Client: My target is a DUF6314 domain-containing protein from Saccharospirillum: MFELNATELLNYFRGQWRLQREVSDQPAMMGIAEFTDNAVHKYQLDYLEKLSWPGPSGQAIHAQRAYTYRRTDSGLTIDFADGVSAGELFLAFDFTRAHELISHHLCIADHYDGHFVFHSADRFELSFQVVGPHKDYQITTLFDR

The starting minibinder is: MEKEVKELLKELRKAYNEDLKLKSYEYDEEKEELKLIAVDSNGKEREAYASQDPFRFQWYIVD

Computed backbone of the complex, before any changes:
């Protein structure tokens, strides 16, 4: 069994990871994620993911998302780092318990229940159950390097 | 919505390294998704989308 504590999180995440993401009834998405040290804030990693997949007409679809990962005494917070919500808290995890997600309401009344699973030094998953007025789907992202 | 359009156009211009001009945009409330169409100096159209769902993507481009 692979275990991490909060003090090990930044060193664990730092670097480049391959991504495979699955969303319910959609084709798998593949890409790269990178956690980079922040020049100003030493307990922070800047996260950027780039994904691509084929569209229905054979066209390439390219997607991008950025977050800020911050180590806390007992876990991790993740803020939006792009778009109009940049700087706002997205998720908080407490690693002194198995795993935990605080639901975050965006302006659309959706709820997110997320879980980390750490498999090894080079492999982890982040999954979410997303529930809202017109949504009920699961997202699983496998990270490896 | 004005901020979302400006941000998405900025990202589209960076992705294609071109000064694309905004042609149109629309918001799909059911998908919670902004669609944007911009054109280059040759009249070629480029599509980009931004989702309000935080886990789907801030934005994506259809090539």
């Amino acid at each position: 069994m692979f275990e991490l504590n909060a003090t090990e999180l930044l060193n664990y995440f730092r670097g480049q990871w391959r991504l495979q993401r699955e969303v319910s009834d959609q084709p798998a998405m593949m890409g790269i994620a990178e956690f980079t040290d922040n020049a100003v804030h030493k307990y922070q990693l800047d996260y950027l993911e780039k994904l691509s997949w084929p569209g229905p007409s054979g066209q390439a679809i390219h997607a991008q998302r950025a977050y800020t990962y911050r180590r806390t005494d007992s876990g991790l917070t993740i803020d939006f780092a792009d778009g109009v919500s940049a700087g706002e808290l997205f998720l908080a995890f407490d690693f002194t318990r198995a795993h935990e997600l605080i639901s975050h309401h965006l302006c659309i009344a959706d709820h997110y229940d997320g879980h980390f699973v750490f498999h090894s030094a080079d492999r982890f998953e982040l999954s979410f159950q997303v529930v809202g007025p017109h949504k009920d789907y699961q997202i699983t992202t496998l990270f490896d390097r | 919505m004005e901020k979302e359009v400006k941000e998405l156009l900025k990202e589209l211009r960076k992705a294609y390294n071109e000064d694309l001009k905004l042609k149109s945009y629309e918001y799909d409330e059911e998908k919670e998704e902004l669609k944007l169409i911009a054109v280059d100096s040759n009249g070629k159209e480029r599509e980009a989308y931004a989702s309000q769902d935080p886990f789907r993507f801030q934005w994506y481009i259809v090539d």

How does it sit?

Consultant: The structures and binding effects we discuss are all computed, and would need confirming by experiment. The binder's last strand pairs with a target strand, making backbone hydrogen bonds to target His62 and Gln64. In the preceding loop, binder Pro54 and Phe55 nestle among target aromatics, including Phe90 and Tyr112. Binder Asp53 hydrogen bonds to target Tyr112 and Tyr137 and, like binder Glu32, forms a salt bridge with target Lys135. The binder's first helix touches target Val84.

Client: What happens with asparagine in place of the binder's Asp63?

Consultant: That change is expected to hurt. Asp63 pairs its backbone with target Ala60 and rests against target His62. Asparagine removes the side chain's charge, but this variant cannot be placed reliably, so the cause is unclear.

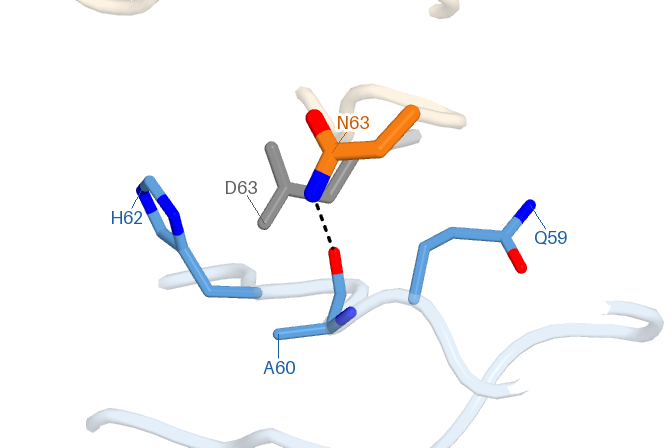
Asparagine (orange) in place of binder Asp63 (gray), with target Gln59, Ala60 and His62 in blue. Only one of the repeated predictions is pictured each time, with dashes for its possible hydrogen bonds; only those that persist from model to model count as bonds in the text.

Client: And phenylalanine in place of Pro54, with leucine in place of Ile61?

Consultant: Predicted affinity decreases. Pro54 fits against target Phe80, Phe90 and Tyr112, while binder Ile61 pairs with target His62 through the backbone. Proline's rigid ring may shape the loop, but with paired changes and no trustworthy arrangement, neither can be singled out.

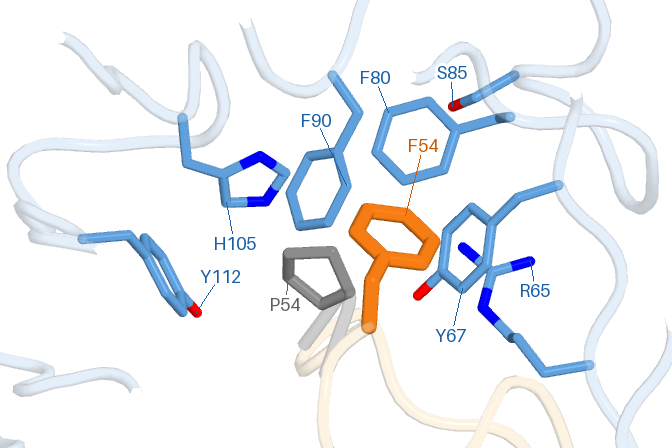
Phenylalanine in place of binder Pro54, with target Phe80, Phe90 and Tyr112.

Client: What about tyrosine in place of both Phe55 and Gln58?

Consultant: The pair is predicted to be tolerated, without gain, so the parent sequence stays. Tyr55 keeps most of phenylalanine's neighbours, trading target Ile139 for Val130. Tyr58 still touches target Arg65 and Gly83 but loses glutamine's hydrogen bond to that arginine.

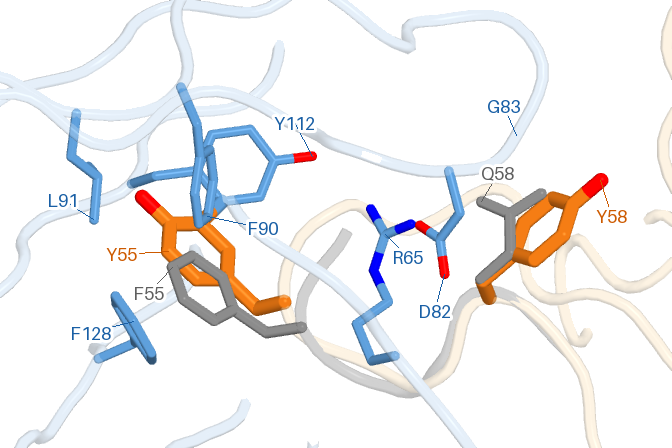
Tyrosines in place of binder Phe55 and Gln58, with target Arg65, Gly83, Phe90 and Tyr112.

Client: Valine in place of Phe55, with methionine in place of Tyr60?

Consultant: The modelled interaction gets much stronger, and this becomes the parent sequence. Val55 keeps target Phe90, Tyr112 and Phe128, exchanging Leu91 and Ile139 for Tyr137. Met60 reaches target Trp53, and binder Asp63 gains a hydrogen bond to target His62. Flexible methionine often packs well against aromatic rings, though either change could be responsible.

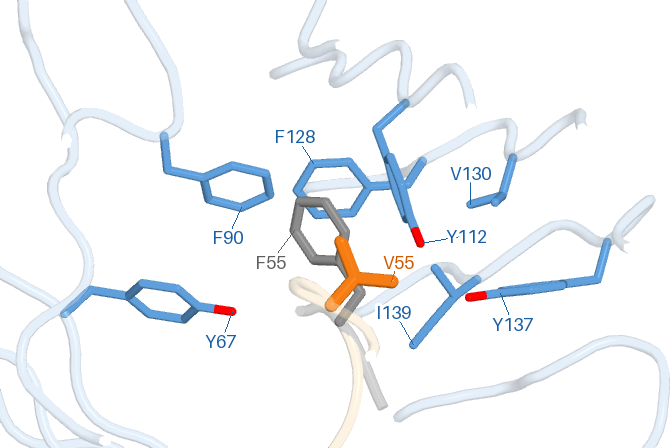
Valine in place of binder Phe55, with target Phe90, Tyr112, Phe128 and Tyr137.

Client: How does valine in place of Arg56 fare?

Consultant: It is predicted to diminish binding. The backbone hydrogen bond here moves from target Arg65 to Arg21, and binder Val55 loses touch with target Tyr137. Valine branches close to the backbone, which may shift the loop.

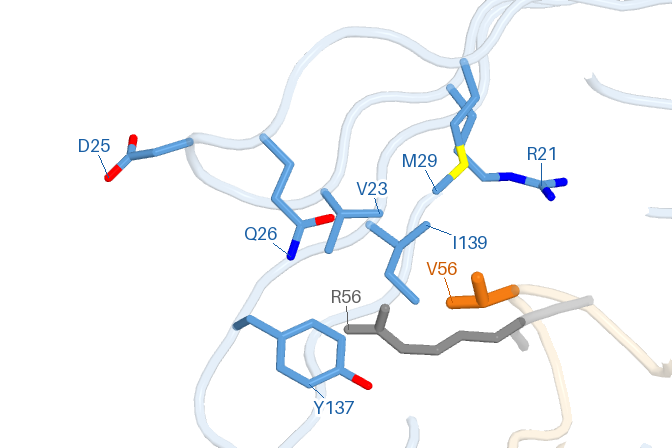
Valine in place of binder Arg56, with target Arg21, Val23 and Tyr137.

Client: And alanine in place of Val55?

Consultant: The modelled interaction gets weaker. Alanine retains target Tyr112 and Phe128 but no longer reaches Phe90 or Tyr137, suggesting a packing cost in this parent sequence.

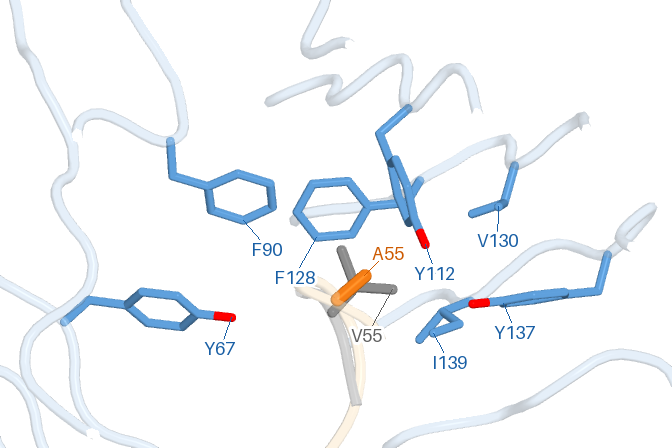
Alanine in place of binder Val55, with target Phe90, Tyr112, Phe128 and Tyr137.

Client: Suppose alanine in place of Val55 comes with valine in place of Phe57 and phenylalanine in place of Trp59?

Consultant: Together they are predicted to be advantageous, and all are carried forward. Ala55 has the same reduced contacts, but Val57 touches target Gln64 as well as Ala63, and Phe59 adds target Asp82 while keeping its strand pairing. New hydrogen bonds join binder Glu11 to target Gln64, and the binder's Asp53 backbone to target Arg65. Since alanine alone is unfavorable, the accompanying changes probably compensate, perhaps by reseating the loop.

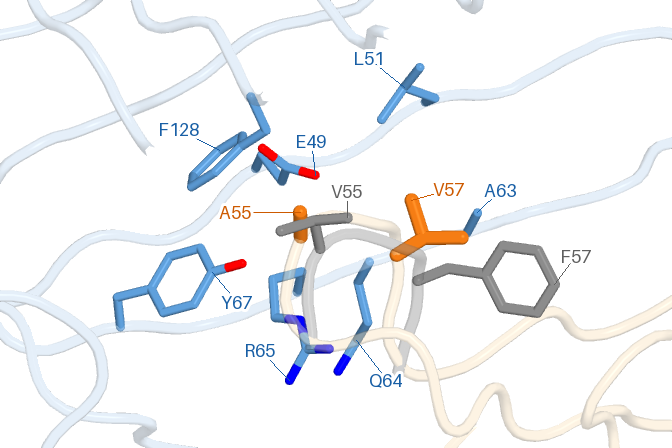
Alanine in place of binder Val55 and valine in place of Phe57, with target Ala63, Gln64 and Phe128.

Client: What does tyrosine in place of Ala50 do?

Consultant: Predicted affinity increases greatly, and Tyr50 joins the parent sequence. Alanine has no lasting contact with the target. Tyrosine lays its ring against target Gly83 and hydrogen bonds to the backbone of target Val84. Glycine leaves the main chain exposed, which plausibly suits a flat ring with a polar tip.

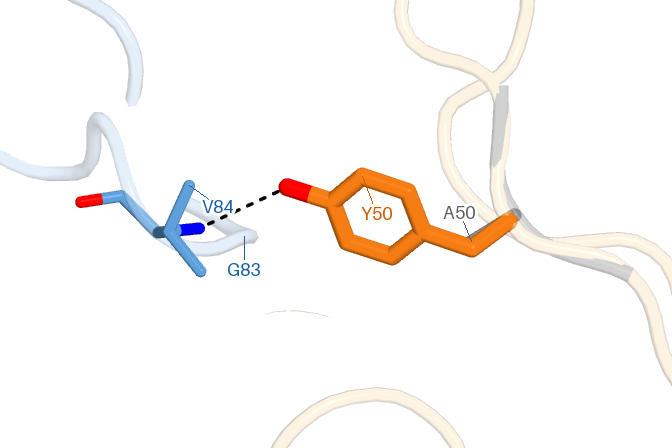
Tyrosine in place of binder Ala50, with target Gly83 and Val84.

Client: How about histidine in place of Lys3, glutamine in place of Glu4 and asparagine in place of Gln58?

Consultant: That variant is predicted to be very damaging. His3 loses target Val84, although Gln4 keeps it. The shorter Asn58 preserves strand pairing but misses target Gly83, and binder Tyr50 loses its contacts. Loosening around that target loop may explain the result, though no single change is isolated.

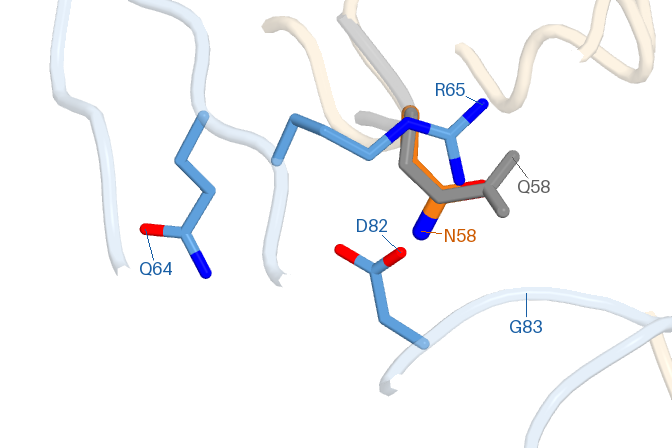
Asparagine in place of binder Gln58, with target Gln64, Arg65, Asp82 and Gly83.

Client: Leucine in place of Gln52, valine in place of Asp53 and aspartate in place of Arg56?

Consultant: Predicted affinity is about unchanged, and the parent sequence stays. Gln52 only grazes target Cys107, so leucine forfeits little. Val53 gives up hydrogen bonds to target Tyr112 and Tyr137 and the salt bridge to Lys135, while Asp56 loses target Tyr137. Both keep their backbone bonds to target Arg65, which may matter more than those side-chain contacts.

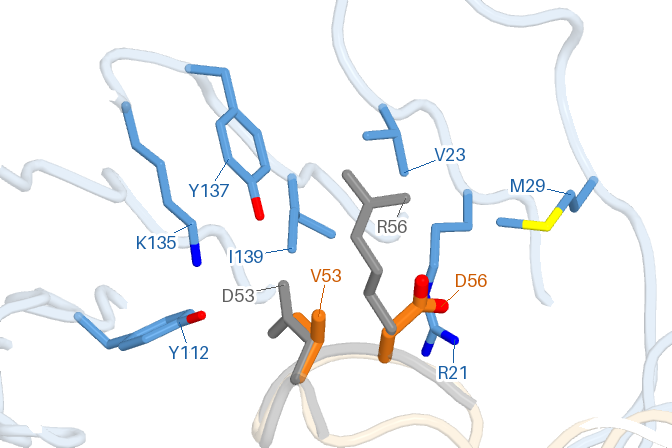
Aspartate in place of binder Arg56 and valine in place of Asp53, with target Tyr112, Lys135 and Tyr137.

Client: And leucine in place of Lys3?

Consultant: It is predicted to be tolerated but offers no advantage, so it is not kept. Either side chain rests against target Val84, presumably through its hydrocarbon portion.

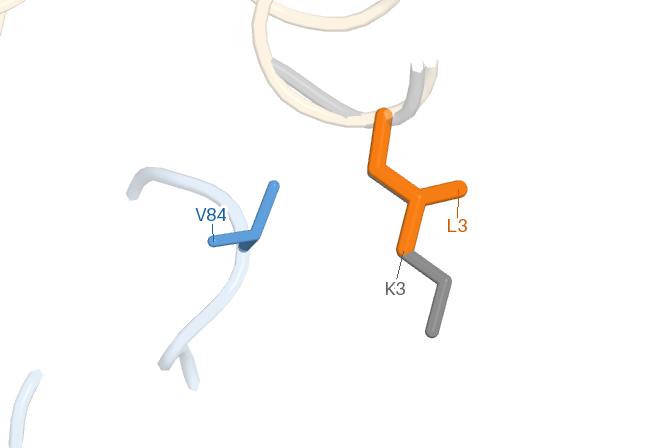
Leucine in place of binder Lys3, with target Val84.

Client: What about histidine in place of Glu7, with aspartate in place of Met60?

Consultant: These are expected to hurt badly. Glu7 touches target Gly83, and Met60 lies against target Trp53 and Ala63. A charge on that nonpolar patch could be costly, but the variant's placement is uncertain and histidine may contribute.

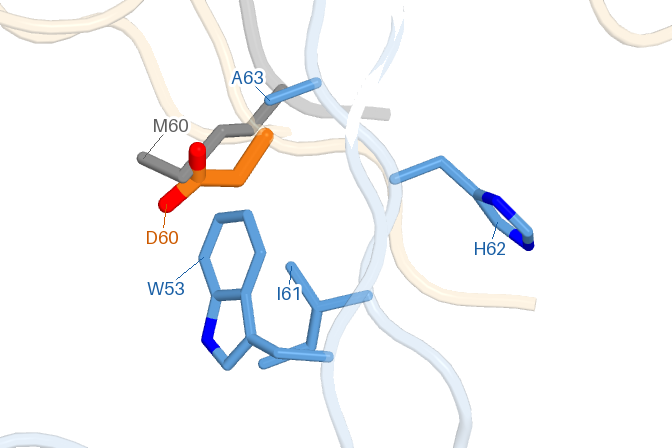
Aspartate in place of binder Met60, with target Trp53, Ile61 and Ala63.

Client: Asparagine in place of Val57?

Consultant: Predicted affinity decreases sharply. Asparagine keeps target Ala63 and gains a hydrogen bond to target Arg21, but loses valine's contact with target Gln64. The new bond may not repay the cost of stripping water from an amide.

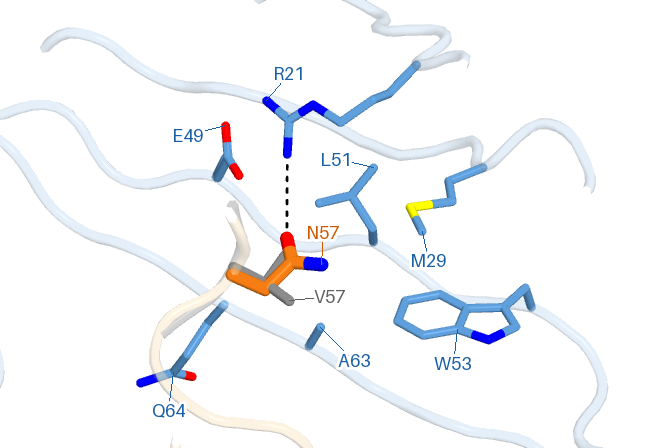
Asparagine in place of binder Val57, with target Arg21, Leu51, Ala63 and Gln64.

Client: How does lysine in place of Glu11 compare?

Consultant: The modelled interaction gets far weaker. A hydrogen bond to target Gln64 gives way to a salt bridge with target Asp82. However, binder Glu7 now sits near that same negative charge, and binder Gln58 leaves target Gly83, so the rearrangement may cost more than the bridge supplies.

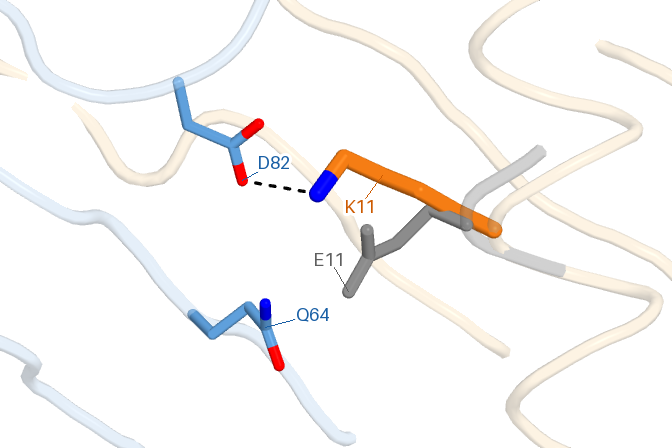
Lysine in place of binder Glu11, with target Gln64 and Asp82.

Client: And histidine in place of Gln58?

Consultant: This is predicted to diminish binding. Histidine keeps glutamine's contacts and adds a hydrogen bond to the backbone of target Gly83. Yet binder Tyr50 and Lys3 both let go of that target loop, suggesting that the ring disturbs its neighbours.

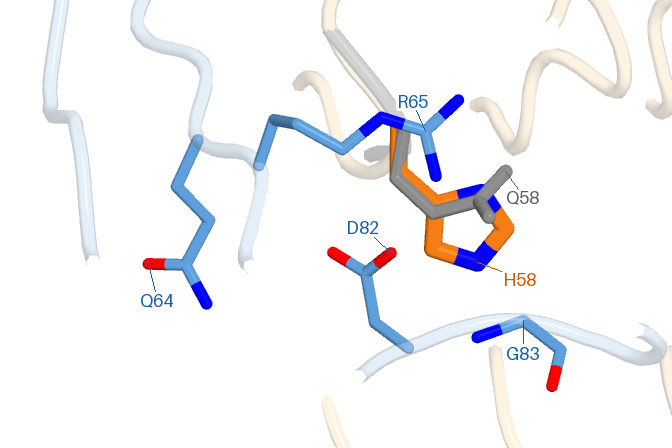
Histidine in place of binder Gln58, with target Arg65, Asp82 and Gly83.

Client: What about arginine in place of Pro54, with histidine in place of Met60?

Consultant: Predicted affinity decreases greatly. Arg54 retains proline's packing partners and adds a salt bridge to target Glu88, but its backbone bond to target Tyr67 shifts to Tyr112. His60 trades target Trp53 for target Ile61. Lost loop rigidity or lost tryptophan packing could be responsible.

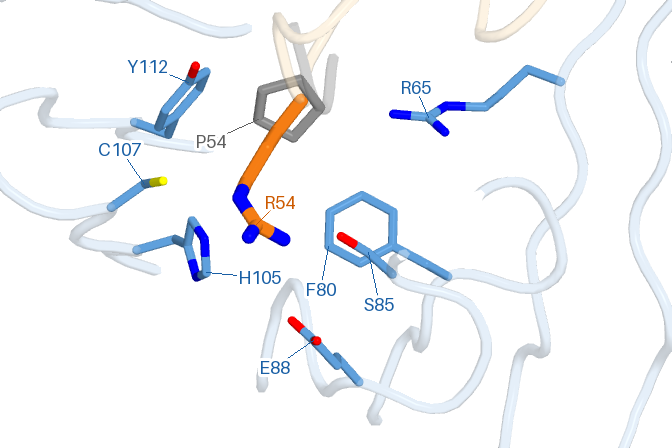
Arginine in place of binder Pro54, with target Phe80, Glu88 and Tyr112.

Client: Glutamate in place of Lys10, with lysine in place of Glu11?

Consultant: The swap is predicted to be highly damaging. Neither residue at position 10 has a lasting contact with the target, and Lys11 merely brushes target Gln64, where glutamate makes a hydrogen bond. Binder Tyr50 and Lys3 also disengage. Lysine at position 11 loses that bond and fares poorly on its own too, so it is the likelier cause.

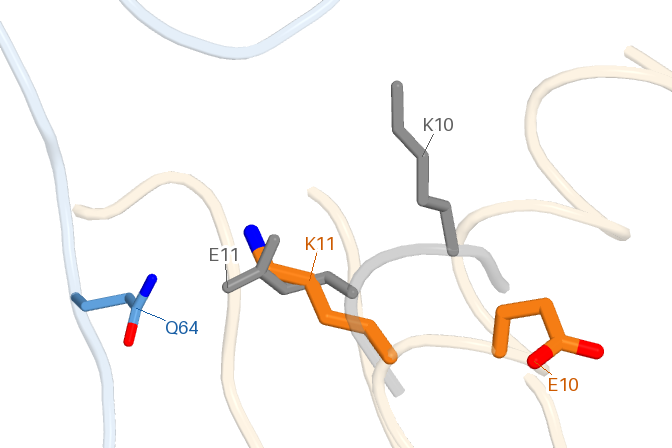
Lysine in place of binder Glu11 and glutamate in place of Lys10, with target Gln64.

Client: Lysine in place of Glu32, with glutamate in place of Gln58?

Consultant: The modelled interaction gets much weaker. Glu32 pairs with target Lys135, though it also lies near target Asp110, and Gln58 touches target Arg65 and Asp82. Either change could introduce repulsion, but without a dependable structure that remains a guess.

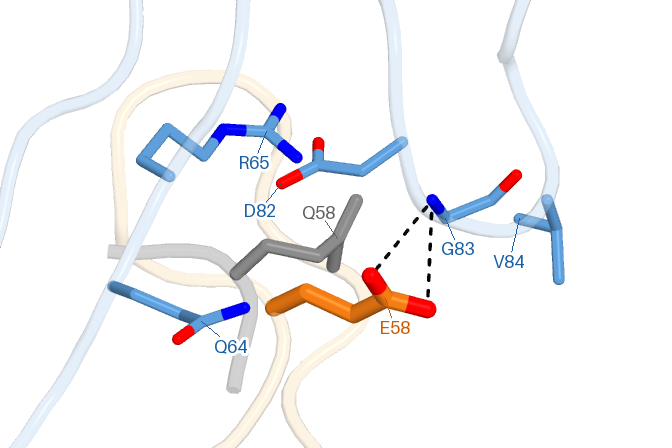
Glutamate in place of binder Gln58, with target Arg65, Asp82 and Gly83.

Client: Which design comes out best overall?

Consultant: The variant carrying Tyr50, Ala55, Val57, Phe59 and Met60, predicted to bind far better than the start: MEKEVKELLKELRKAYNEDLKLKSYEYDEEKEELKLIAVDSNGKEREAYYSQDPARVQFMIVD

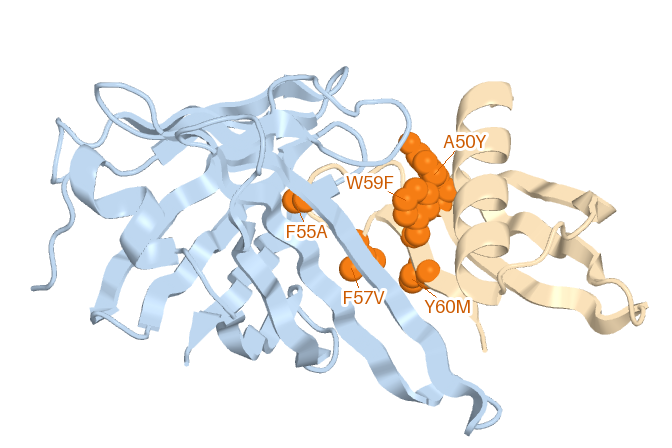
The whole complex, with the target pale blue, the binder pale orange and side chains that differ from the start as orange spheres.

Client: What does this target want from a binder?

Consultant: The predictions favor a strand paired along target Ala60 to Gln64, preceded by a loop whose backbone bonds to target Arg65. On the binder, they favor proline at 54 against the target's aromatics, nonpolar valine at 57, phenylalanine at 59 and methionine at 60 beside target Trp53, although much of that evidence comes from combined changes. Position 55 accepts small nonpolar residues, with alanine favored only alongside the changes at 57 and 59. Binder Tyr50 and Gln58 suit the target loop around Gly83, and binder Glu11 suits target Gln64.

They disfavor lysine at binder position 11, valine at 56, asparagine at 57 or 63, and probably polar replacements for Met60. Changes that dislodge Tyr50 also fare poorly, and a new hydrogen bond or salt bridge is not expected to help if it costs the surrounding fit.